# Redesigning a nanobody against a Desulfovibrio antibiotic biosynthesis monooxygenase

The target is antibiotic biosynthesis monooxygenase from Desulfovibrio.

Target sequence: MTSHVRVTAVLIALPGKSDAVKAAIETVVPHTRKEEGCIQYDPHRCTTDSNKFLFFEEWVSQDHLDAHLHQPHLLAFREKVSGLLAHAPEVLVWKPL

Starting nanobody, numbered sequentially along the chain: QVQLVESGGGLVQAGGSLRLSCAASGSIYSINIMGWYRQAPGKERELVAAITNAGNPSYADSVKGRFTISRDNAKNTVYLQMNSLKPEDTAVYYCNFIDIDDDGGRLSFDDYWGKGTPVTVSS

Predicted complex (target, then binder):
């Protein structure tokens, strides 16, 4: 049975920085969706906390996720948001039940 | 902890070359990324090049074809060969090390930065 890799990433913007985080997300998403093995890469903004963002991700394999972590567009995104977030993003890998 | 020691910056005329190096020491996980960023006065810091411990490089569009990143895993050292330098390449160049830990499906990223090495390209 082939298992895709499912990932969530939670980002919390500093007060007053959420629009800059949103703009950075809008820039990185189309580049990421073009990557080999990217099945889903969907950002969300929390309805009760406009500073909170969630990525739901699905990748064909662990190797594809690993390649994603090294992409120039992701490295540039991480640098762009590093001063805009309240703390390091929470990144978790999930299995379906 | 990872410590980074940079060298190789300086003053060079346009069209010239420089080779930057950055040696990493300390505890290193099996997955890591070394790279170079630069910051010109009054500008945001920008990615120049990055390379994985497996040797897979990536480059910013502005330096493709002119700069080459490489690493020596035995020395945990990353190099940036900068050819055909232009005045717009003038900046402080920072070594970056990203150590990636996968703890049972929780990914954590530890970023380390060098102090920076100035590069000045005169016309």
């Amino acid at each position: 049975m082939t298992s895709h890799v499912r990932v969530t990433a939670v980002l919390i913007a500093l007060p007053g920085k959420s629009d800059a985080v949103k703009a950075a997300i809008e820039t990185v998403v189309p580049h990421t969706r073009k990557e080999e093995g990217c099945i889903q890469y969907d950002p969300h903004r929390c309805t009760t906390d406009s500073n909170k963002f969630l990525f739901f991700e699905e990748w064909v394999s662990q190797d594809h996720l690993d390649a994603h972590l090294h992409q120039p567009h992701l490295l540039a995104f991480r640098e762009k948001v590093s001063g805009l977030l309240a703390h390091a993003p929470e990144v978790l890998v999930w299995k379906p039940l | 902890q990872v410590q980074l020691v940079e060298s190789g910056g300086g003053l060079v005329q346009a069209g010239g070359s420089l080779r930057l190096s950055c040696a990493a020491s300390g505890s290193i996980y099996s997955i890591n990324i070394m790279g170079w960023y630069r910051q010109a006065p009054g500008k945001e810091r920008e990615l120049v090049a990055a390379i994985t411990n497996a040797g897979n490089p990536s480059y910013a569009d502005s330096v493709k074809g002119r700069f080459t990143i490489s690493r020596d895993n035995a020395k945990n050292t990353v190099y940036l060969q900068m050819n055909s330098l232009k005045p717009e390449d003038t900046a402080v160049y920072y070594c970056n090390f990203i150590d990636i830990d996968d703890d049972g499906g929780r990914l954590s990223f530890d970023d380390y930065w060098g102090k920076g090495t100035p590069v000045t390209v005169s016309s």

All structures and binding outcomes here are computed predictions, and none has been measured.

## Serine 58 to valine

Q: The binder's Ser58, in CDR2, rests against target Pro72. Is the predicted effect of valine here on affinity positive, negative or null?

A: Positive, and this mutant becomes the incumbent, the design on which the next replacement is made. Val58 keeps the contact with target Pro72 and also reaches His70, to which binder Asn56 gains a backbone hydrogen bond. Binder Tyr37 and Phe109 lose touch with target Glu79 and Arg78, respectively. A branched, nonpolar side chain probably suits the proline and histidine rings better than a small hydroxyl does.

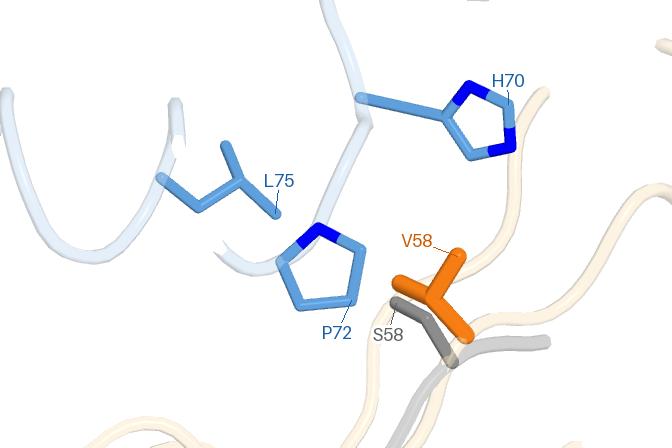
Serine 58 to valine, with the old side chain in grey, the new one in orange and target His70, Pro72 and Leu75 in blue. Only one of the repeated predictions is pictured each time, with dashes for its possible hydrogen bonds; the text goes by what most predictions agree on, which may be fewer bonds.

## Aspartate 101 to glutamate

Q: The binder's Asp101, in CDR3, has no lasting contact with the target. How does glutamate affect the computed favourability of binding?

A: It goes down, and the mutant cannot be placed reliably on the target. The charge is unchanged, and the contacts do not explain the loss.

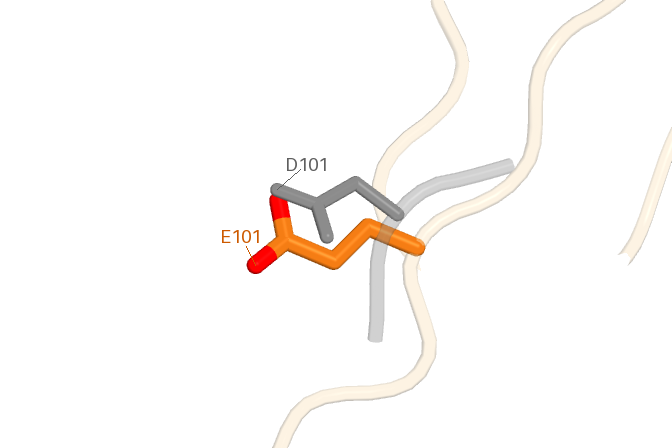
Aspartate 101 to glutamate, with the mutant laid onto the incumbent's pose and no target residue near enough to draw.

## Isoleucine 33 to glutamine

Q: The binder's Ile33, in CDR1, lies against target His70. Is the glutamine mutant predicted to bind worse than the incumbent?

A: Yes, far worse. No dependable binding arrangement emerges. Glutamine puts a flexible, polar amide in place of a compact hydrocarbon, which probably weakens packing against the histidine ring.

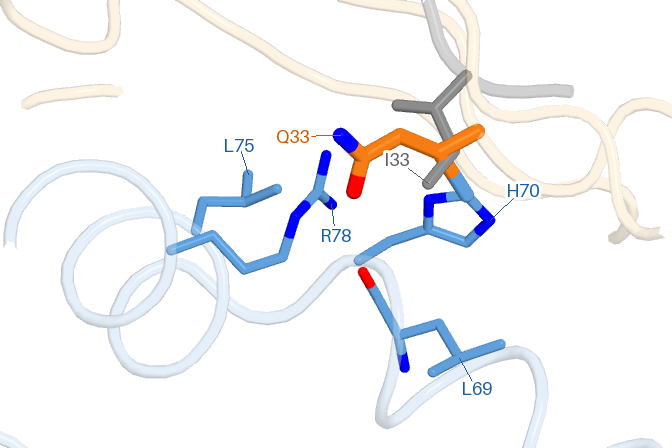
Isoleucine 33 to glutamine, with target Leu69, His70, Leu75 and Arg78.

## Isoleucine 100 to phenylalanine

Q: The binder's Ile100, in CDR3, only grazes target Leu69. Is the phenylalanine mutant an improvement over the incumbent in predicted binding?

A: No, it is a large step backward, and the complex becomes uncertain. A light contact need not mean there is room to fill: the rigid ring may crowd the target or its own loop.

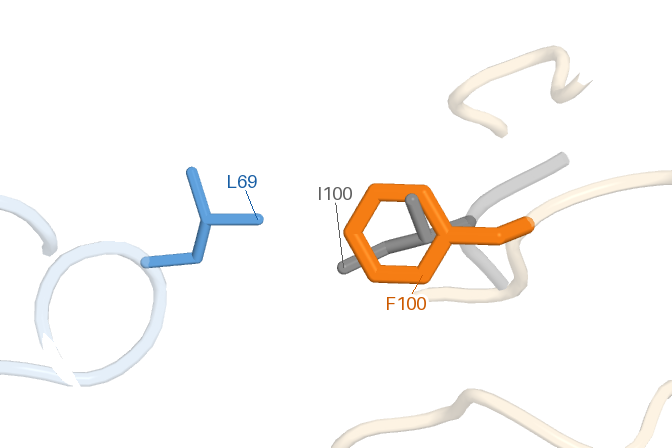
Isoleucine 100 to phenylalanine, laid onto the incumbent's pose beside target Leu69.

## Glycine 105 to lysine

Q: The backbone of binder Gly105, in CDR3, hydrogen bonds to the backbone of Val93 in a target strand. Is the modelled effect of lysine on affinity positive, negative or null?

A: Negative. Lys105 keeps that hydrogen bond, so the contacts offer no explanation. The loop may prefer a backbone shape that glycine adopts more easily.

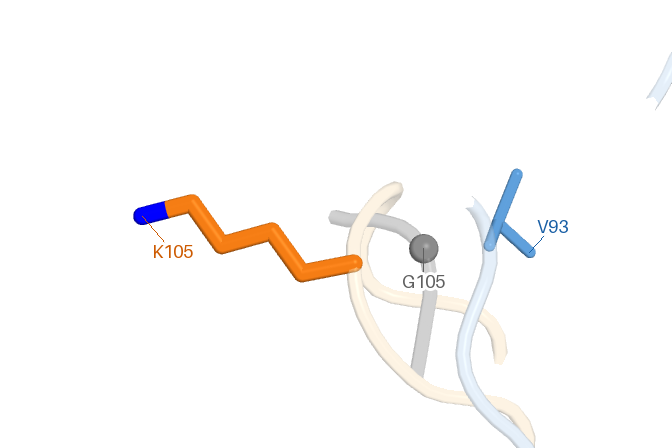
Glycine 105 to lysine, with target Val93.

## Aspartate 111 to lysine

Q: The binder's Asp111, in CDR3, forms a salt bridge with Arg78 on a target helix. How does lysine affect the predicted favourability of binding?

A: It goes down. Lys111 finds no stable partner on the target, and the nanobody sits in a different pose. Reversing the charge removes an attraction and would set two positive groups together in the old pose, which may explain the shift.

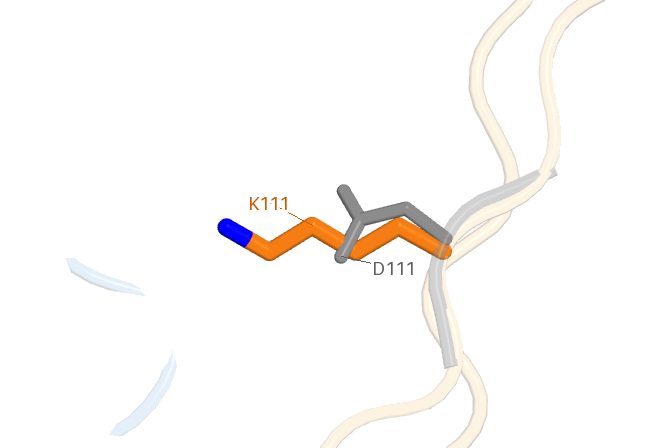
Aspartate 111 to lysine, with the incumbent laid onto the new pose and no target residue near enough to draw.

## Isoleucine 33 to histidine

Q: The incumbent still has Ile33 against target His70. Is a mutant with histidine at position 33 expected to bind worse?

A: Yes, far worse, with no trustworthy placement on the target. Histidine rings can stack, but nothing suggests that they do here. As with glutamine, losing isoleucine's shape and nonpolar surface is a likely cause.

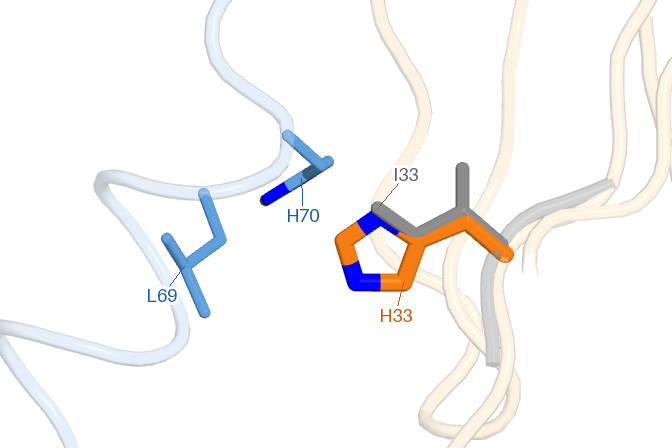
Isoleucine 33 to histidine, laid onto the incumbent's pose beside target Leu69 and His70.

## Arginine 106 to asparagine

Q: In the incumbent, Arg106 of CDR3 forms a salt bridge with target Glu90 and leans on Leu92 in the same strand. Does the asparagine mutant improve predicted binding?

A: No, it is a major setback, and the pose is left in doubt. Short, neutral asparagine probably cannot replace either the charge that pairs with the glutamate or the long stem that can cover the leucine.

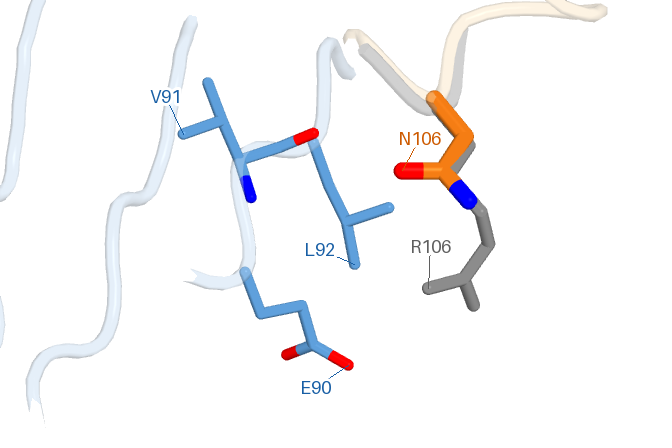
Arginine 106 to asparagine, with target Glu90, Val91 and Leu92.

## Isoleucine 98 to aspartate

Q: The binder's Ile98, in CDR3, presses against target Arg78. Is the computed effect of aspartate on affinity positive, negative or null?

A: Strongly negative. No convincing complex results, although an acid might seem a natural partner for arginine. Arginine also offers a hydrocarbon stem for packing, and aspartate may give up that packing while placing a charge where water cannot easily reach it.

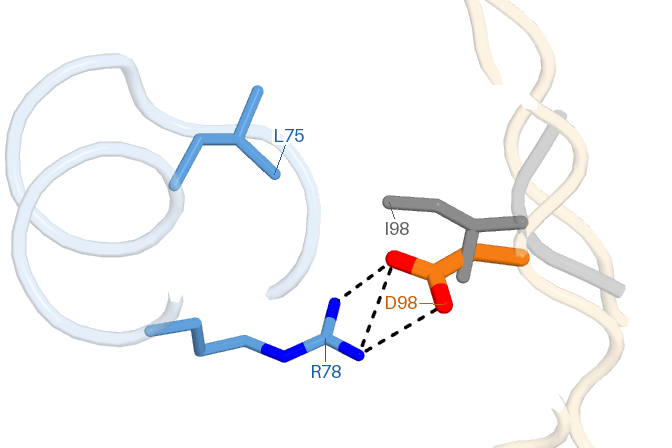
Isoleucine 98 to aspartate, with target Leu75 and Arg78.

## Phenylalanine 109 to asparagine

Q: The binder's Phe109, in CDR3, touches both Leu69 on a target helix and Val91 on a target strand. How does asparagine affect the modelled favourability of binding?

A: It falls sharply, and the nanobody has no well-defined position. A small polar amide is probably unable to span these hydrophobic side chains as the ring does.

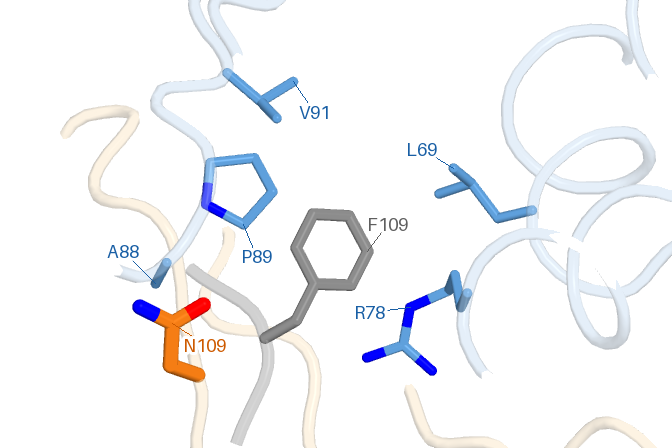
Phenylalanine 109 to asparagine, laid onto the incumbent's pose among target Leu69, Arg78, Ala88, Pro89 and Val91.

## Isoleucine 98 to phenylalanine

Q: The incumbent retains Ile98 alongside target Arg78. Is the phenylalanine mutant predicted to be worse at binding?

A: Yes, much worse, and its placement is unreliable. Since both a small acid and a large hydrophobic ring do badly, this position seems to depend on isoleucine's size and shape as well as its nonpolar character.

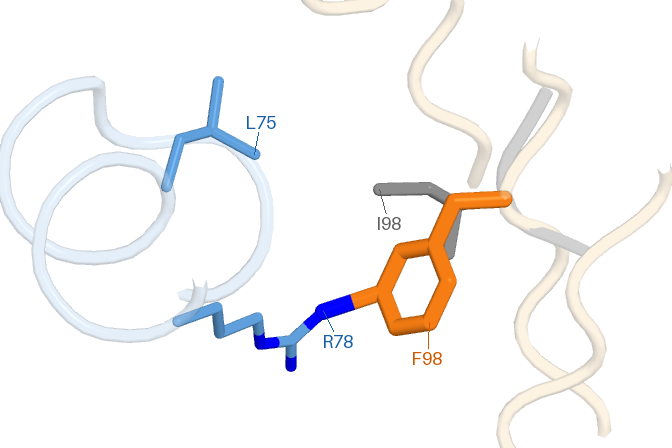
Isoleucine 98 to phenylalanine, with target Leu75 and Arg78.

## Leucine 107 to glutamine

Q: The binder's Leu107, in CDR3, hydrogen bonds backbone to backbone with target Val91 and nestles against Val91 and Val93. Is the glutamine mutant an improvement in expected binding?

A: No, it is a long step backward, with no credible pose. Glutamine has the same backbone groups to offer, so the likelier loss is the hydrophobic cover that leucine gives the valines.

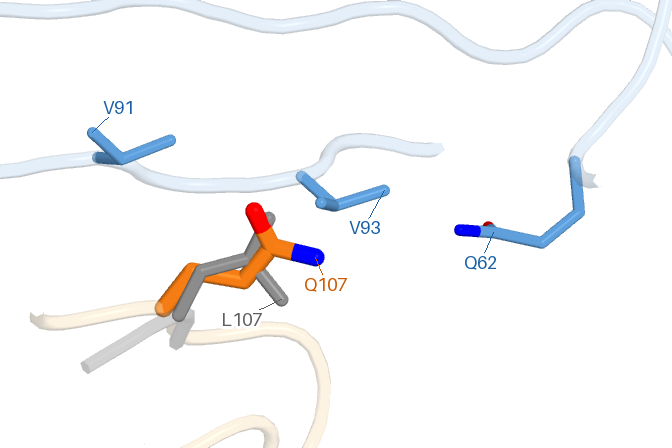
Leucine 107 to glutamine, with target Gln62, Val91 and Val93.

## Alanine 54 to lysine

Q: The binder's Ala54, in CDR2, makes no consistent contact with the target. Is the predicted effect of lysine on affinity positive, negative or null?

A: Positive, so the new incumbent carries Lys54 along with Val58. Lys54 forms a salt bridge with Asp63 on a target helix. Its length apparently lets it reach an acid beyond alanine's range, without sacrificing an existing contact.

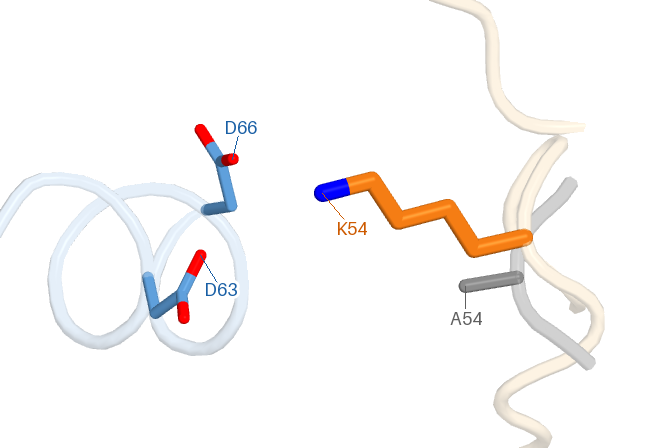
Alanine 54 to lysine, with target Asp63 and Asp66.

## Isoleucine 33 to phenylalanine

Q: In this incumbent, Ile33 contacts target Leu69 as well as His70. How does phenylalanine affect the computed favourability of binding?

A: It drops steeply, and no reliable complex appears. Polarity alone cannot account for the results at this position, because nonpolar phenylalanine fares badly too. A close fit to isoleucine's branched shape would explain all three replacements.

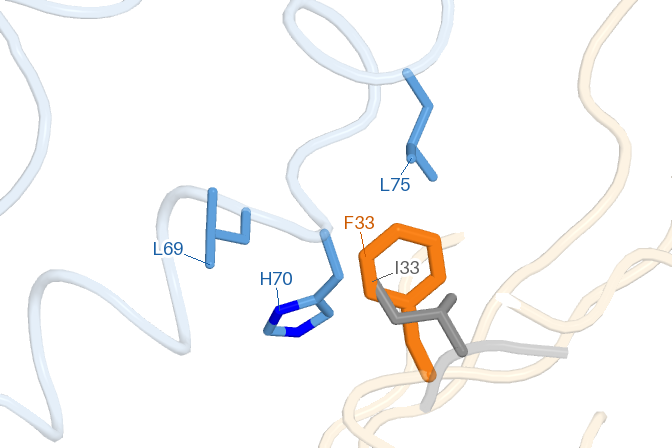
Isoleucine 33 to phenylalanine, with target Leu69, His70 and Leu75.

## Isoleucine 98 to phenylalanine, with Lys54 present

Q: The binder's Ile98 still meets target Arg78. With Lys54 now in place, is the phenylalanine mutant predicted to bind worse than the incumbent?

A: Yes, far worse again. This time there is a pose to inspect: Phe98 stays against target Arg78, and binder Ile100 gains contact with target Leu69. However, binder Lys54 loses its salt bridge to target Asp63, while binder Asn56 and Val58 lose their hold on target His70. The larger ring may lever CDR2 away, keeping a local contact at the expense of distant ones.

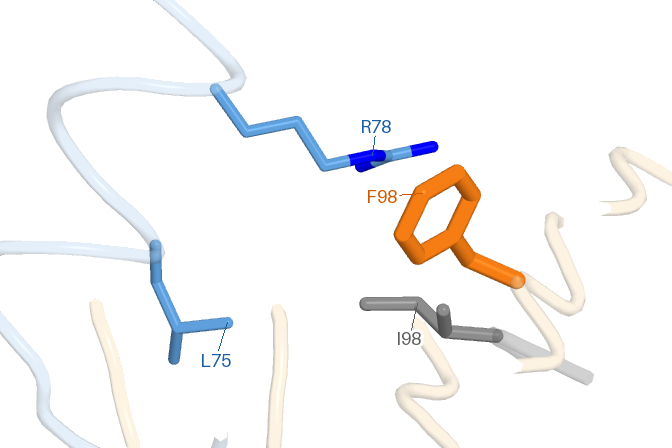
Isoleucine 98 to phenylalanine in the Lys54 design, with target Leu75 and Arg78.

## Isoleucine 31 to lysine

Q: The binder's Ile31, in CDR1, has no regular partner on the target. Is the lysine mutant an improvement over the incumbent in modelled binding?

A: Yes, an improvement, and Lys31 joins Lys54 and Val58 in the incumbent. It forms a salt bridge with target Asp66. Binder Asp102 now lies close to that same acid, while binder Leu107 and Phe109 lose their packing against target Val93 and Val91, respectively. The new charge pair seems to outweigh these costs.

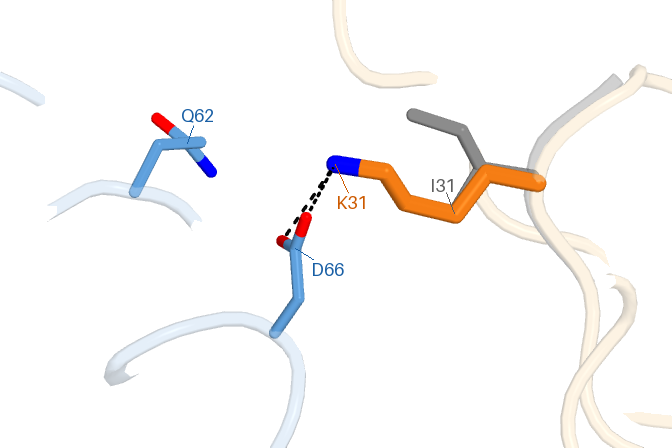
Isoleucine 31 to lysine, with target Gln62 and Asp66.

## Aspartate 110 to threonine

Q: The binder's Asp110, in CDR3, makes no persistent contact with the target. Is the expected effect of threonine on affinity positive, negative or null?

A: Roughly null, so the incumbent stays. Thr110 also has no firm target contact. Binder Phe109 regains target Val91, and binder Asp102 is no longer close to target Asp66. Both changes look helpful, yet they bring no clear gain.

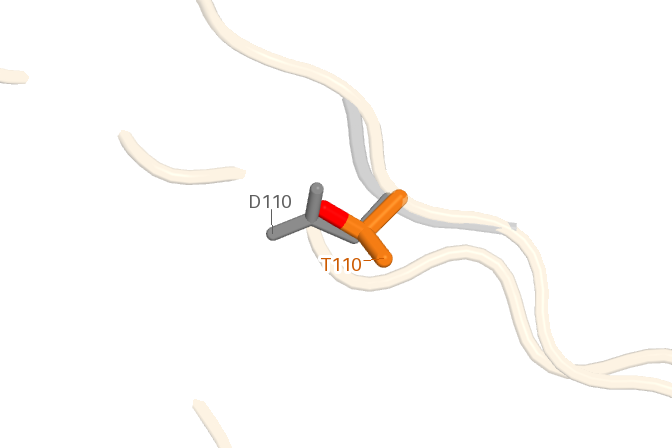
Aspartate 110 to threonine, with no target residue near enough to draw.

## The replacements carried forward

The best design combines serine 58 to valine, alanine 54 to lysine and isoleucine 31 to lysine. It is predicted to bind far better than the starting nanobody, and its interface is modelled with confidence.

Final sequence: QVQLVESGGGLVQAGGSLRLSCAASGSIYSKNIMGWYRQAPGKERELVAAITNKGNPVYADSVKGRFTISRDNAKNTVYLQMNSLKPEDTAVYYCNFIDIDDDGGRLSFDDYWGKGTPVTVSS

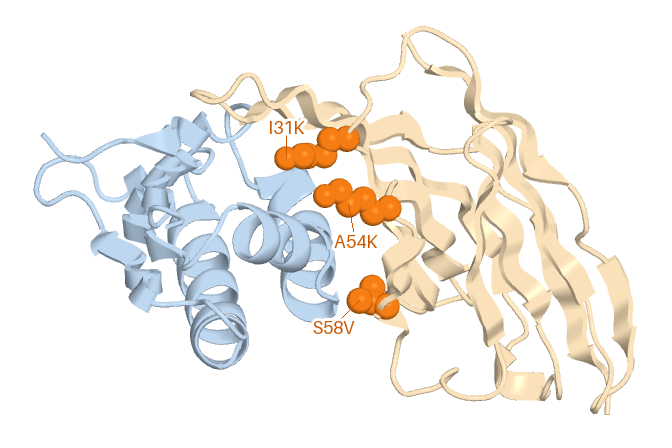
The final complex, with the target in pale blue, the binder in pale orange and its Lys31, Lys54 and Val58 side chains as orange spheres.

## What this target wants from a binder

The predictions favour closely fitted nonpolar side chains against the target's helices. On the binder, that means Ile33 against target Leu69 and His70, Val58 against His70 and Pro72, Ile98 against Arg78, and Phe109 against Leu69. Binder Leu47 and Thr52 also touch this surface, though neither is tested.

Along the target's strand, they favour a CDR3 that pairs backbone to backbone, with binder Gly105 opposite target Val93 and hydrophobic Leu107 opposite Val91. Between them, the binder's long Arg106 covers target Leu92. Its salt bridge to target Glu90 appears in only some designs and is absent from the final one.

Around this packing, they favour complementary charges: binder Lys31 and Lys54 for target Asp66 and Asp63, and binder Asp111 for target Arg78. Binder Arg45, also untested, pairs with target Glu79. Both added lysines occupy positions that previously lacked a lasting contact but lie within reach of a target acid.

The predictions argue against polar or aromatic replacements at binder positions 33 and 98, amides at 106, 107 and 109, phenylalanine at 100, and lysine at 105 or 111. Even away from the target, a replacement as mild as aspartate 101 to glutamate can weaken predicted binding.